Scientist: A helical leucine sits at the heart of this site on a repressor protein, touched by both chains of an antibody Fv.

The target is: MKLNTEKIRELRLSKGFTQIEVAETIGYTNRNSYSQVETGKREPNLHRLSLLANLYEVTIDELMK

The starting Fv is: VH: EVQLVQSGAEVKKPGESLKISCKGSGYTSRDYFIGWVRQMPGKGLEWMGIIYPADGSARYSPSFQGQVTISADKSITTAYLQWSSLKASDTAMYYCARLSWVNGKLFEYWGQGTLVTVSS VL: DIVMTQTPLSSPVTLGQPASISCRSSQSLLDSDGESYLSWLQQRPGQPPRLLIYKASNRASGVPDRFSGSGAGTDFTLKISRVEAEDVGVYYCMQNVETILTFGGGTKVEIK

Computed backbone of the complex, before any changes:
Amino acid sequence: MKLNTEKIRELRLSKGFTQIEVAETIGYTNRNSYSQVETGKREPNLHRLSLLANLYEVTIDELMK
Amino acid sequence: EVQLVQSGAEVKKPGESLKISCKGSGYTSRDYFIGWVRQMPGKGLEWMGIIYPADGSARYSPSFQGQVTISADKSITTAYLQWSSLKASDTAMYYCARLSWVNGKLFEYWGQGTLVTVSS
Amino acid sequence: DIVMTQTPLSSPVTLGQPASISCRSSQSLLDSDGESYLSWLQQRPGQPPRLLIYKASNRASGVPDRFSGSGAGTDFTLKISRVEAEDVGVYYCMQNVETILTFGGGTKVEIK
Repeated sequence: MKLNTEKIRELRLSKGFTQIEVAETIGYTNRNSYSQVETGKREPNLHRLSLLANLYEVTIDELMK
Repeated sequence: EVQLVQSGAEVKKPGESLKISCKGSGYTSRDYFIGWVRQMPGKGLEWMGIIYPADGSARYSPSFQGQVTISADKSITTAYLQWSSLKASDTAMYYCARLSWVNGKLFEYWGQGTLVTVSS
Repeated sequence: DIVMTQTPLSSPVTLGQPASISCRSSQSLLDSDGESYLSWLQQRPGQPPRLLIYKASNRASGVPDRFSGSGAGTDFTLKISRVEAEDVGVYYCMQNVETILTFGGGTKVEIK
């Protein structure tokens, strides 16, 4: 089970969010933590993944490959 | 208080279908997952998969992808584990557990288990 | 997937003596919040699993203080300071730092 990092980046850009805004919303204290999610170097835990899905107004399934 | 009550033990034959349930009560938040865990006789715990009832998204461990279906009906706070065609190797105890995000306590609440016996 | 390796597989212990169980992960369980997302579960004979320790060192509700967890990153330890008869069972570590959860293989604690 893997994140769809291309889709996740596209969703952020389409919603007009900065990486800092997303990081804060899903509970990261550091923008680099979310940047690493988009590059595939970091996988959020299930809680953060549910927050991300809610922020982007999609299901968790839509964030995954 | 949070409780998870699983459906009763099942005795089945190979090739039959089966759907077992895990009904929750006492929830104060909708921000949770329900996970399913298999324990074969005399063996350890195996993570099968998880469902987010709020949106119906289910994720499976690689070993169980395509082998079972996990679903939920959030209106009655119930999760399901389902086989379309049982095998003798599906004989095991099956547990559900609630994964809560508040304070990071995963698996704080467990169902009592459902014993599934598949034999000819 | 993160591989969780427990040692020993079996730990026979005299009543009243300490027990120590090790869990090693193939990748760091450290999250950006500074916590290591490692849990310990206890499964008594014939019972469902029970949460003992979460985030490496925090005792769950109702867990006696003779149970303690320590470690960070990739190396973790569960200690029972004085084993009682009710502590017989199998202990599992588990990671929840990623979306796919994984269990260790289990350590059986028994009275000799």

Numbering runs sequentially along each chain. H: and L: mark the antibody's heavy and light chains, and target residues have no prefix. What surrounds that leucine?

Colleague: L46 meets H:F33, H:I50, H:W101 and L:T99. CDR-H2 lies against T59, I60 and D61, while CDR-L1 reaches Y28 and R48. All structures and outcomes here are computed, with no experiment behind them. Each step is compared with the parent sequence, the best design so far.

Scientist: H:D55 rests against T59 and hydrogen-bonds to the I60 backbone. What's the likely effect of H:D55H?

Colleague: Likely a large loss in binding. No reliable pose emerges. Histidine probably cannot reproduce the compact carboxylate's backbone bond.

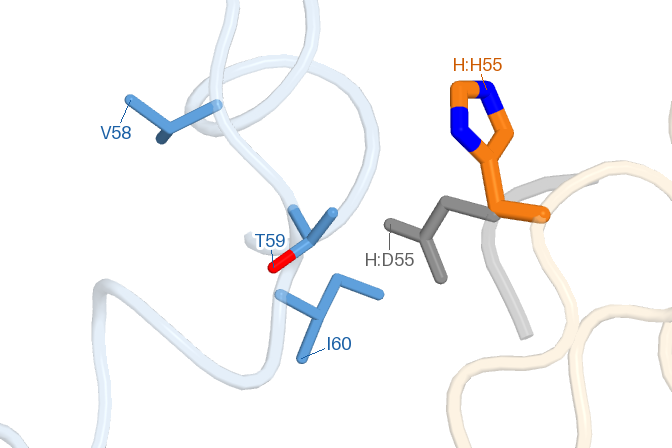
H:D55H is overlaid on the parent pose near T59 and I60, with the old side chain gray, the new one orange and target residues blue. Here and below, any dashes link polar atoms that lie close in one sampled model; the text goes by what most predictions agree on, which may be fewer bonds.

Scientist: H:S57 touches I60 and D61 and hydrogen-bonds to both backbones. Is H:S57D an upgrade over the parent sequence?

Colleague: No, it's predicted to be a steep downgrade, with the docking uncertain. Aspartate may crowd the backbone and repel D61.

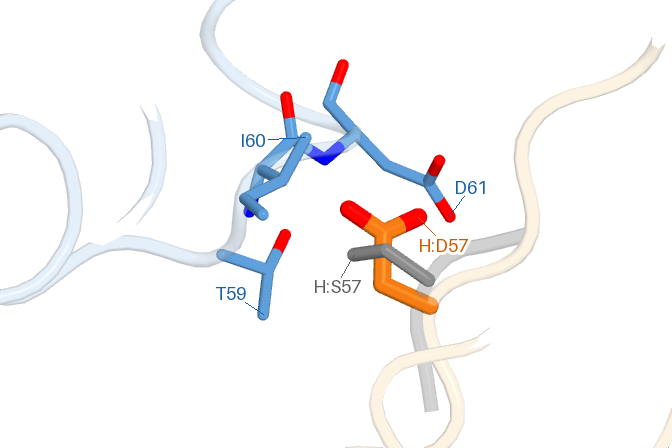
H:S57D is overlaid on the parent pose beside I60 and D61.

Scientist: H:R59 lies against M1 and M64. Should I expect H:R59E to leave binding intact, or change it?

Colleague: Expect a change, much for the worse. The complex has no dependable arrangement. Glutamate may lack the reach to cover the methionines, and it reverses the charge near D61.

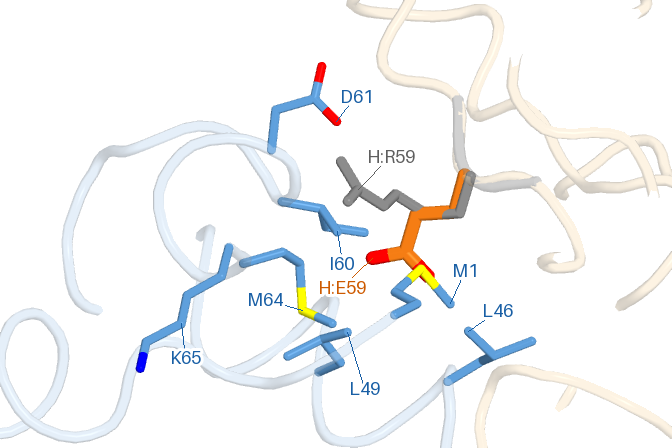
H:R59E is overlaid on the parent pose among M1, D61 and M64.

Scientist: What's the likely effect of H:S57R, replacing the serine that bonds to I60 and D61?

Colleague: Likely a large loss, without a trustworthy pose. Arginine could complement D61's charge, so its failure alongside aspartate suggests that fit matters more here.

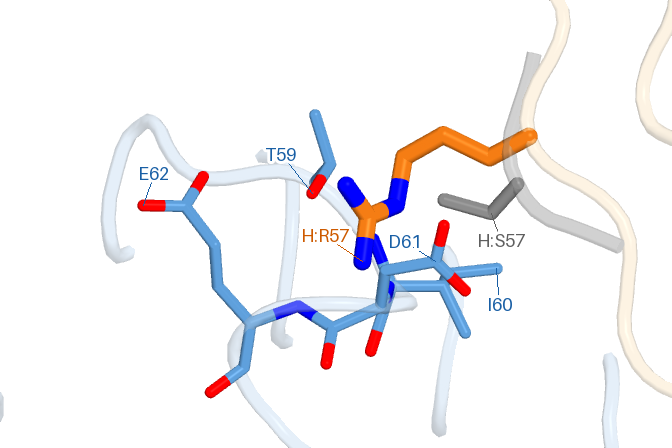
H:S57R is overlaid on the parent pose near I60, D61 and E62.

Scientist: H:I50 touches L46, and H:S57 holds the I60 and D61 backbone. Is H:I50L with H:S57H an upgrade?

Colleague: No, it's a major predicted downgrade, and the placement is unresolved. The bulky histidine is a plausible cause, but this step cannot separate the two substitutions.

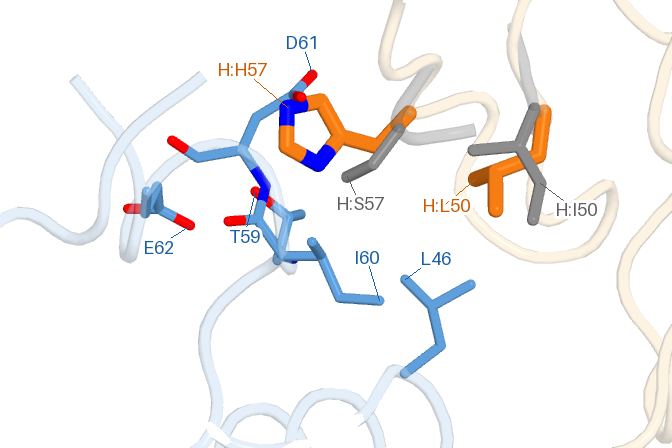
H:I50L and H:S57H are overlaid on the parent pose near L46, I60 and D61.

Scientist: H:S57T keeps a hydroxyl where serine meets that backbone. Should I expect binding to stay intact, or change?

Colleague: Expect it to worsen sharply. The new contacts are uncertain, but even one added methyl may be enough to displace the hydroxyl.

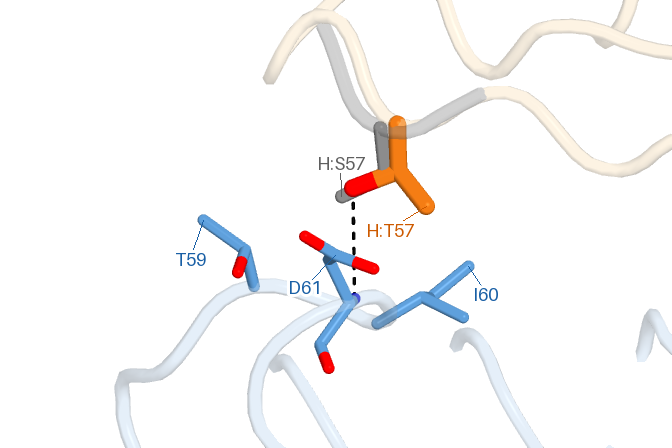
H:S57T is shown with T59, I60 and D61.

Scientist: L:T99 sits against L46. What's the likely effect of L:T99K?

Colleague: Likely a large loss in binding, with no convincing docking. A long, charged lysine probably suits the hydrophobic leucine surface less well than compact threonine.

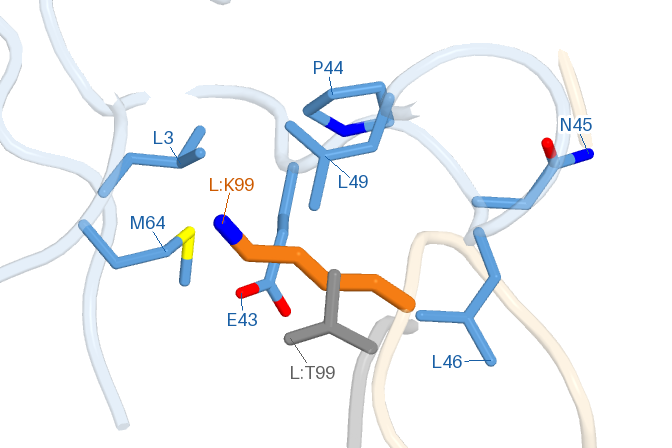
L:T99K is overlaid on the parent pose near E43, N45 and L46.

Scientist: Is H:D55R an upgrade over the aspartate contacting T59 and the I60 backbone?

Colleague: No, it's a severe predicted downgrade, and the pose is doubtful. Like histidine, arginine adds bulk and removes the carboxylate, which probably accepts a hydrogen bond from the backbone amide.

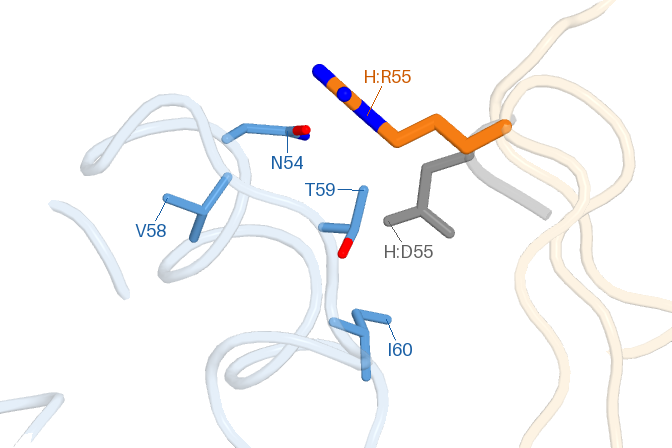
H:D55R is overlaid on the parent pose near N54, T59 and I60.

Scientist: H:S57L puts a hydrophobic group where serine touches I60 and D61. Does that leave binding intact, or change it?

Colleague: Predicted binding changes greatly for the worse, with no settled arrangement. Leucine's side chain cannot hydrogen-bond and is probably too large.

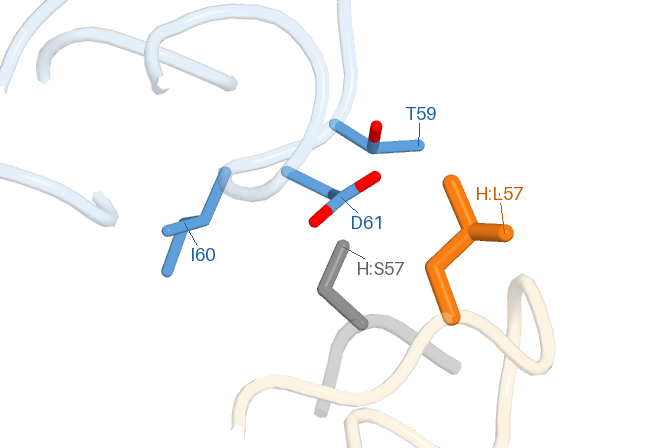
H:S57L is shown beside T59, I60 and D61.

Scientist: What's the likely effect of H:R59N, where arginine covers M1 and M64?

Colleague: Likely a large loss, leaving the contacts unclear. Since neutral asparagine also fails, repulsion alone cannot explain this position. Arginine's length, its positive charge or both seem important.

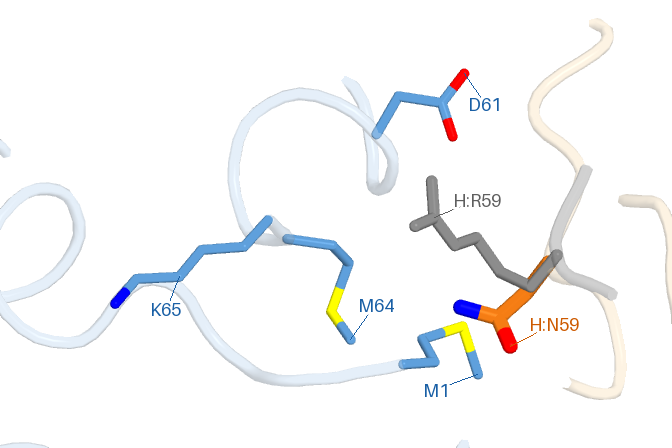
H:R59N is overlaid on the parent pose near M1, D61 and M64.

Scientist: H:I50 contacts L46, and L:D31 forms a salt bridge with R48. Is H:I50V with L:D31N an upgrade?

Colleague: No, it's a large predicted downgrade, with no credible pose. Valine trims a hydrophobic side chain and asparagine removes a charge, so either or both could be responsible.

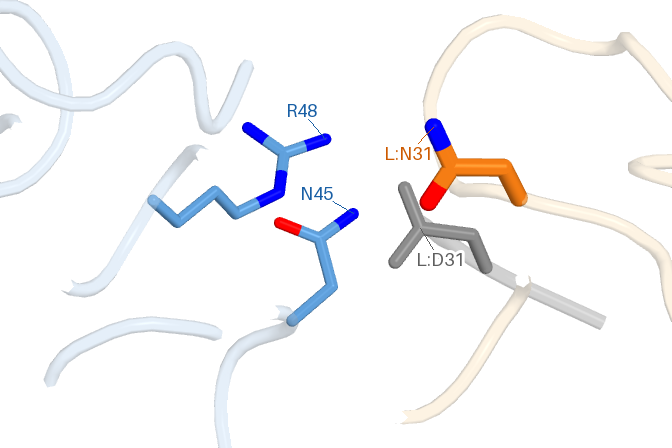
L:D31N is shown with N45 and R48.

Scientist: Should I expect H:S57K, at serine's contact with I60 and D61, to preserve binding or change it?

Colleague: Expect a change, far for the worse, and the Fv cannot be placed reliably. Every replacement tried here is larger than serine, suggesting very little room. The starting design remains the parent sequence.

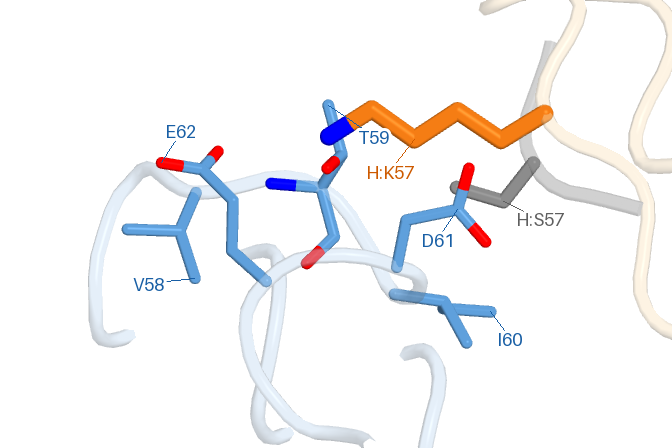
H:S57K is overlaid on the parent pose beside I60, D61 and E62.

Scientist: L:S32 leans on Y28. What's the likely effect of L:S32D?

Colleague: Likely a gain in binding, and it carries forward. L:D32 keeps the Y28 contact and hydrogen-bonds to the T29 and N30 backbones and the T29 and S33 side chains. Its own backbone also bonds to T29. This polar network apparently outweighs H:R59 losing contact with M1.

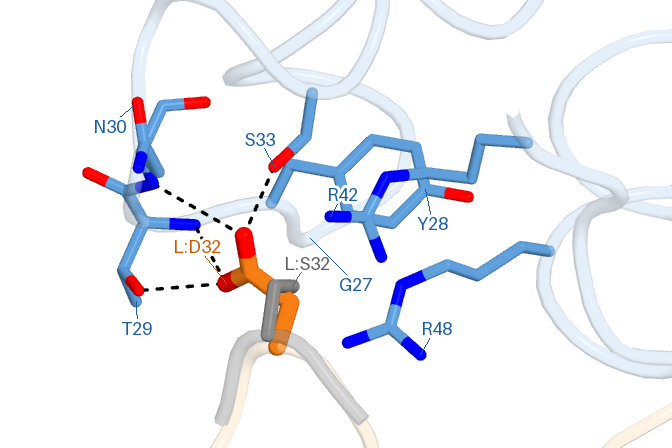
L:S32D is shown among Y28, T29, N30, S33 and R48.

Scientist: H:F33 nestles against L46, S50 and I60. Is H:F33Y an upgrade over this parent sequence?

Colleague: No, it's a large predicted downgrade. Tyrosine still touches L46 and hydrogen-bonds to its backbone and to S50, but loses the packing against S50 and I60. Elsewhere, salt bridges form from L:D31 to R42 and from L:D33 to R48. Accommodating the hydroxyl may spoil a snug fit worth more than those bonds, so phenylalanine stays.

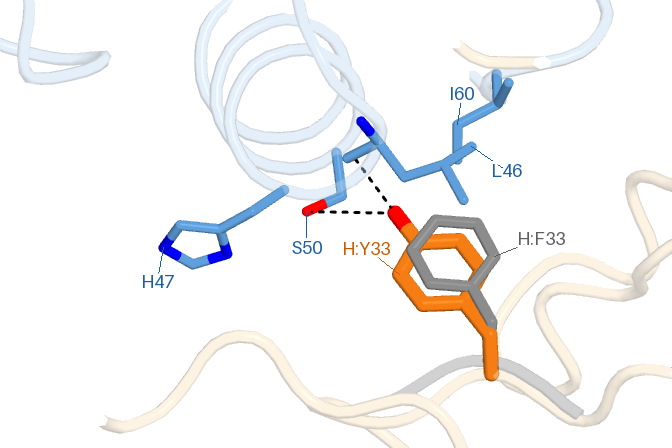
H:F33Y is shown with L46, H47, S50 and I60.

Scientist: L:N96 only grazes N45. Should I expect L:N96D to leave binding intact, or change it?

Colleague: Expect a change for the better, so it joins the parent sequence. The aspartate still scarcely reaches N45, but H:Y52 gains a hydrogen bond to N54, and salt bridges link L:D31 to R42 and L:D33 to R48. Extra negative charge may suit this basic patch. Those bridges also appear with H:F33Y, however, so they don't guarantee improvement.

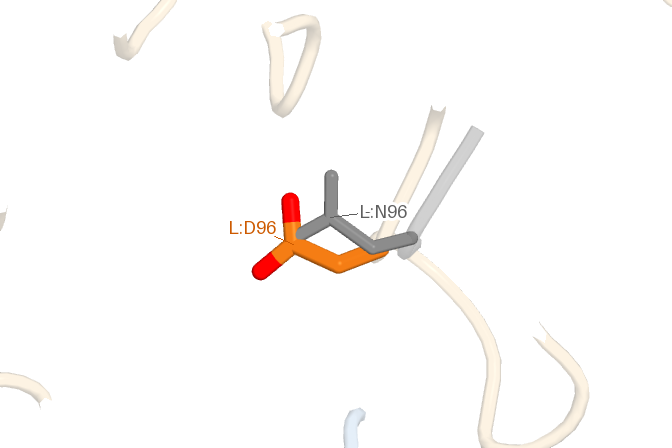
L:N96D is shown with no target residue close enough to draw.

Scientist: H:V102 and H:E108, in CDR-H3, make no persistent contact with the target. What's the likely effect of H:V102P with H:E108I?

Colleague: Likely a gain in binding, and both are kept. Neither new residue steadily touches the target, though L:D32 gains packing against N30 and a salt bridge with R48. Proline might stiffen the loop beside H:W101, but local contacts don't explain the result, and neither substitution can be credited alone.

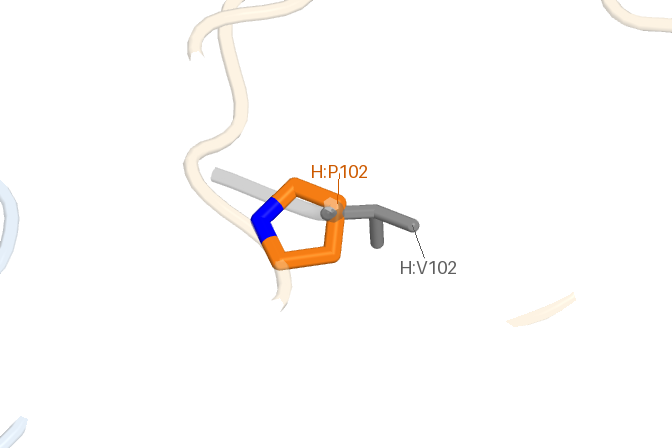
H:V102P is shown with no target residue near enough to include.

Scientist: Which design comes out best overall?

Colleague: The one carrying L:S32D, L:N96D, H:V102P and H:E108I. It is predicted to be far better than the start, with a confidently modelled interface.

Its sequence is: VH: EVQLVQSGAEVKKPGESLKISCKGSGYTSRDYFIGWVRQMPGKGLEWMGIIYPADGSARYSPSFQGQVTISADKSITTAYLQWSSLKASDTAMYYCARLSWPNGKLFIYWGQGTLVTVSS VL: DIVMTQTPLSSPVTLGQPASISCRSSQSLLDDDGESYLSWLQQRPGQPPRLLIYKASNRASGVPDRFSGSGAGTDFTLKISRVEAEDVGVYYCMQDVETILTFGGGTKVEIK

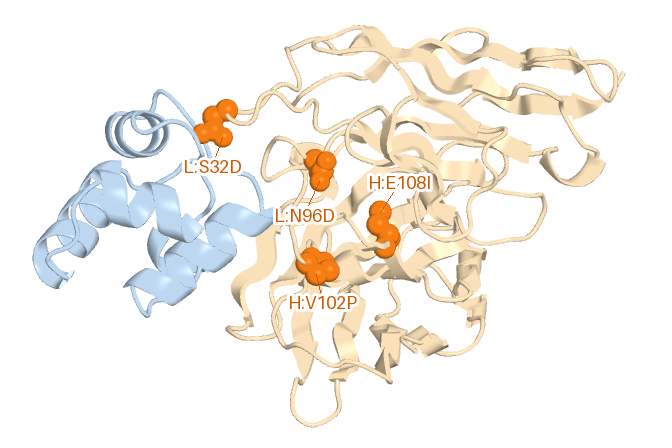
The final complex has the target in pale blue, the Fv in pale orange and the substituted side chains as orange spheres.

Scientist: So what does this target want from a binder?

Colleague: The predictions favor close packing around L46, supplied by H:F33, H:I50, H:W101, L:T99 and L:L101, with the rings of H:F33 and H:Y52 covering S50 and I60. Alongside, they favor short polar side chains that bond to the backbone: aspartate at H:55 for I60, and serine at H:57 for I60 and D61. A long arginine at H:59 reaches M1 and M64.

On the light chain they favor acidic residues. L:D32 engages the polar groups of T29, N30 and S33, and the run of L:D31, L:D32 and L:D33 pairs with R48, with L:D31 also reaching R42. L:D96 and the pairing of H:P102 with H:I108 appear to help indirectly.

They argue against enlarging H:S57, putting bulky residues in place of H:D55, shortening H:R59, adding a hydroxyl to H:F33 or placing lysine at L:99. Even conservative substitutions can be costly where the modelled fit is already close.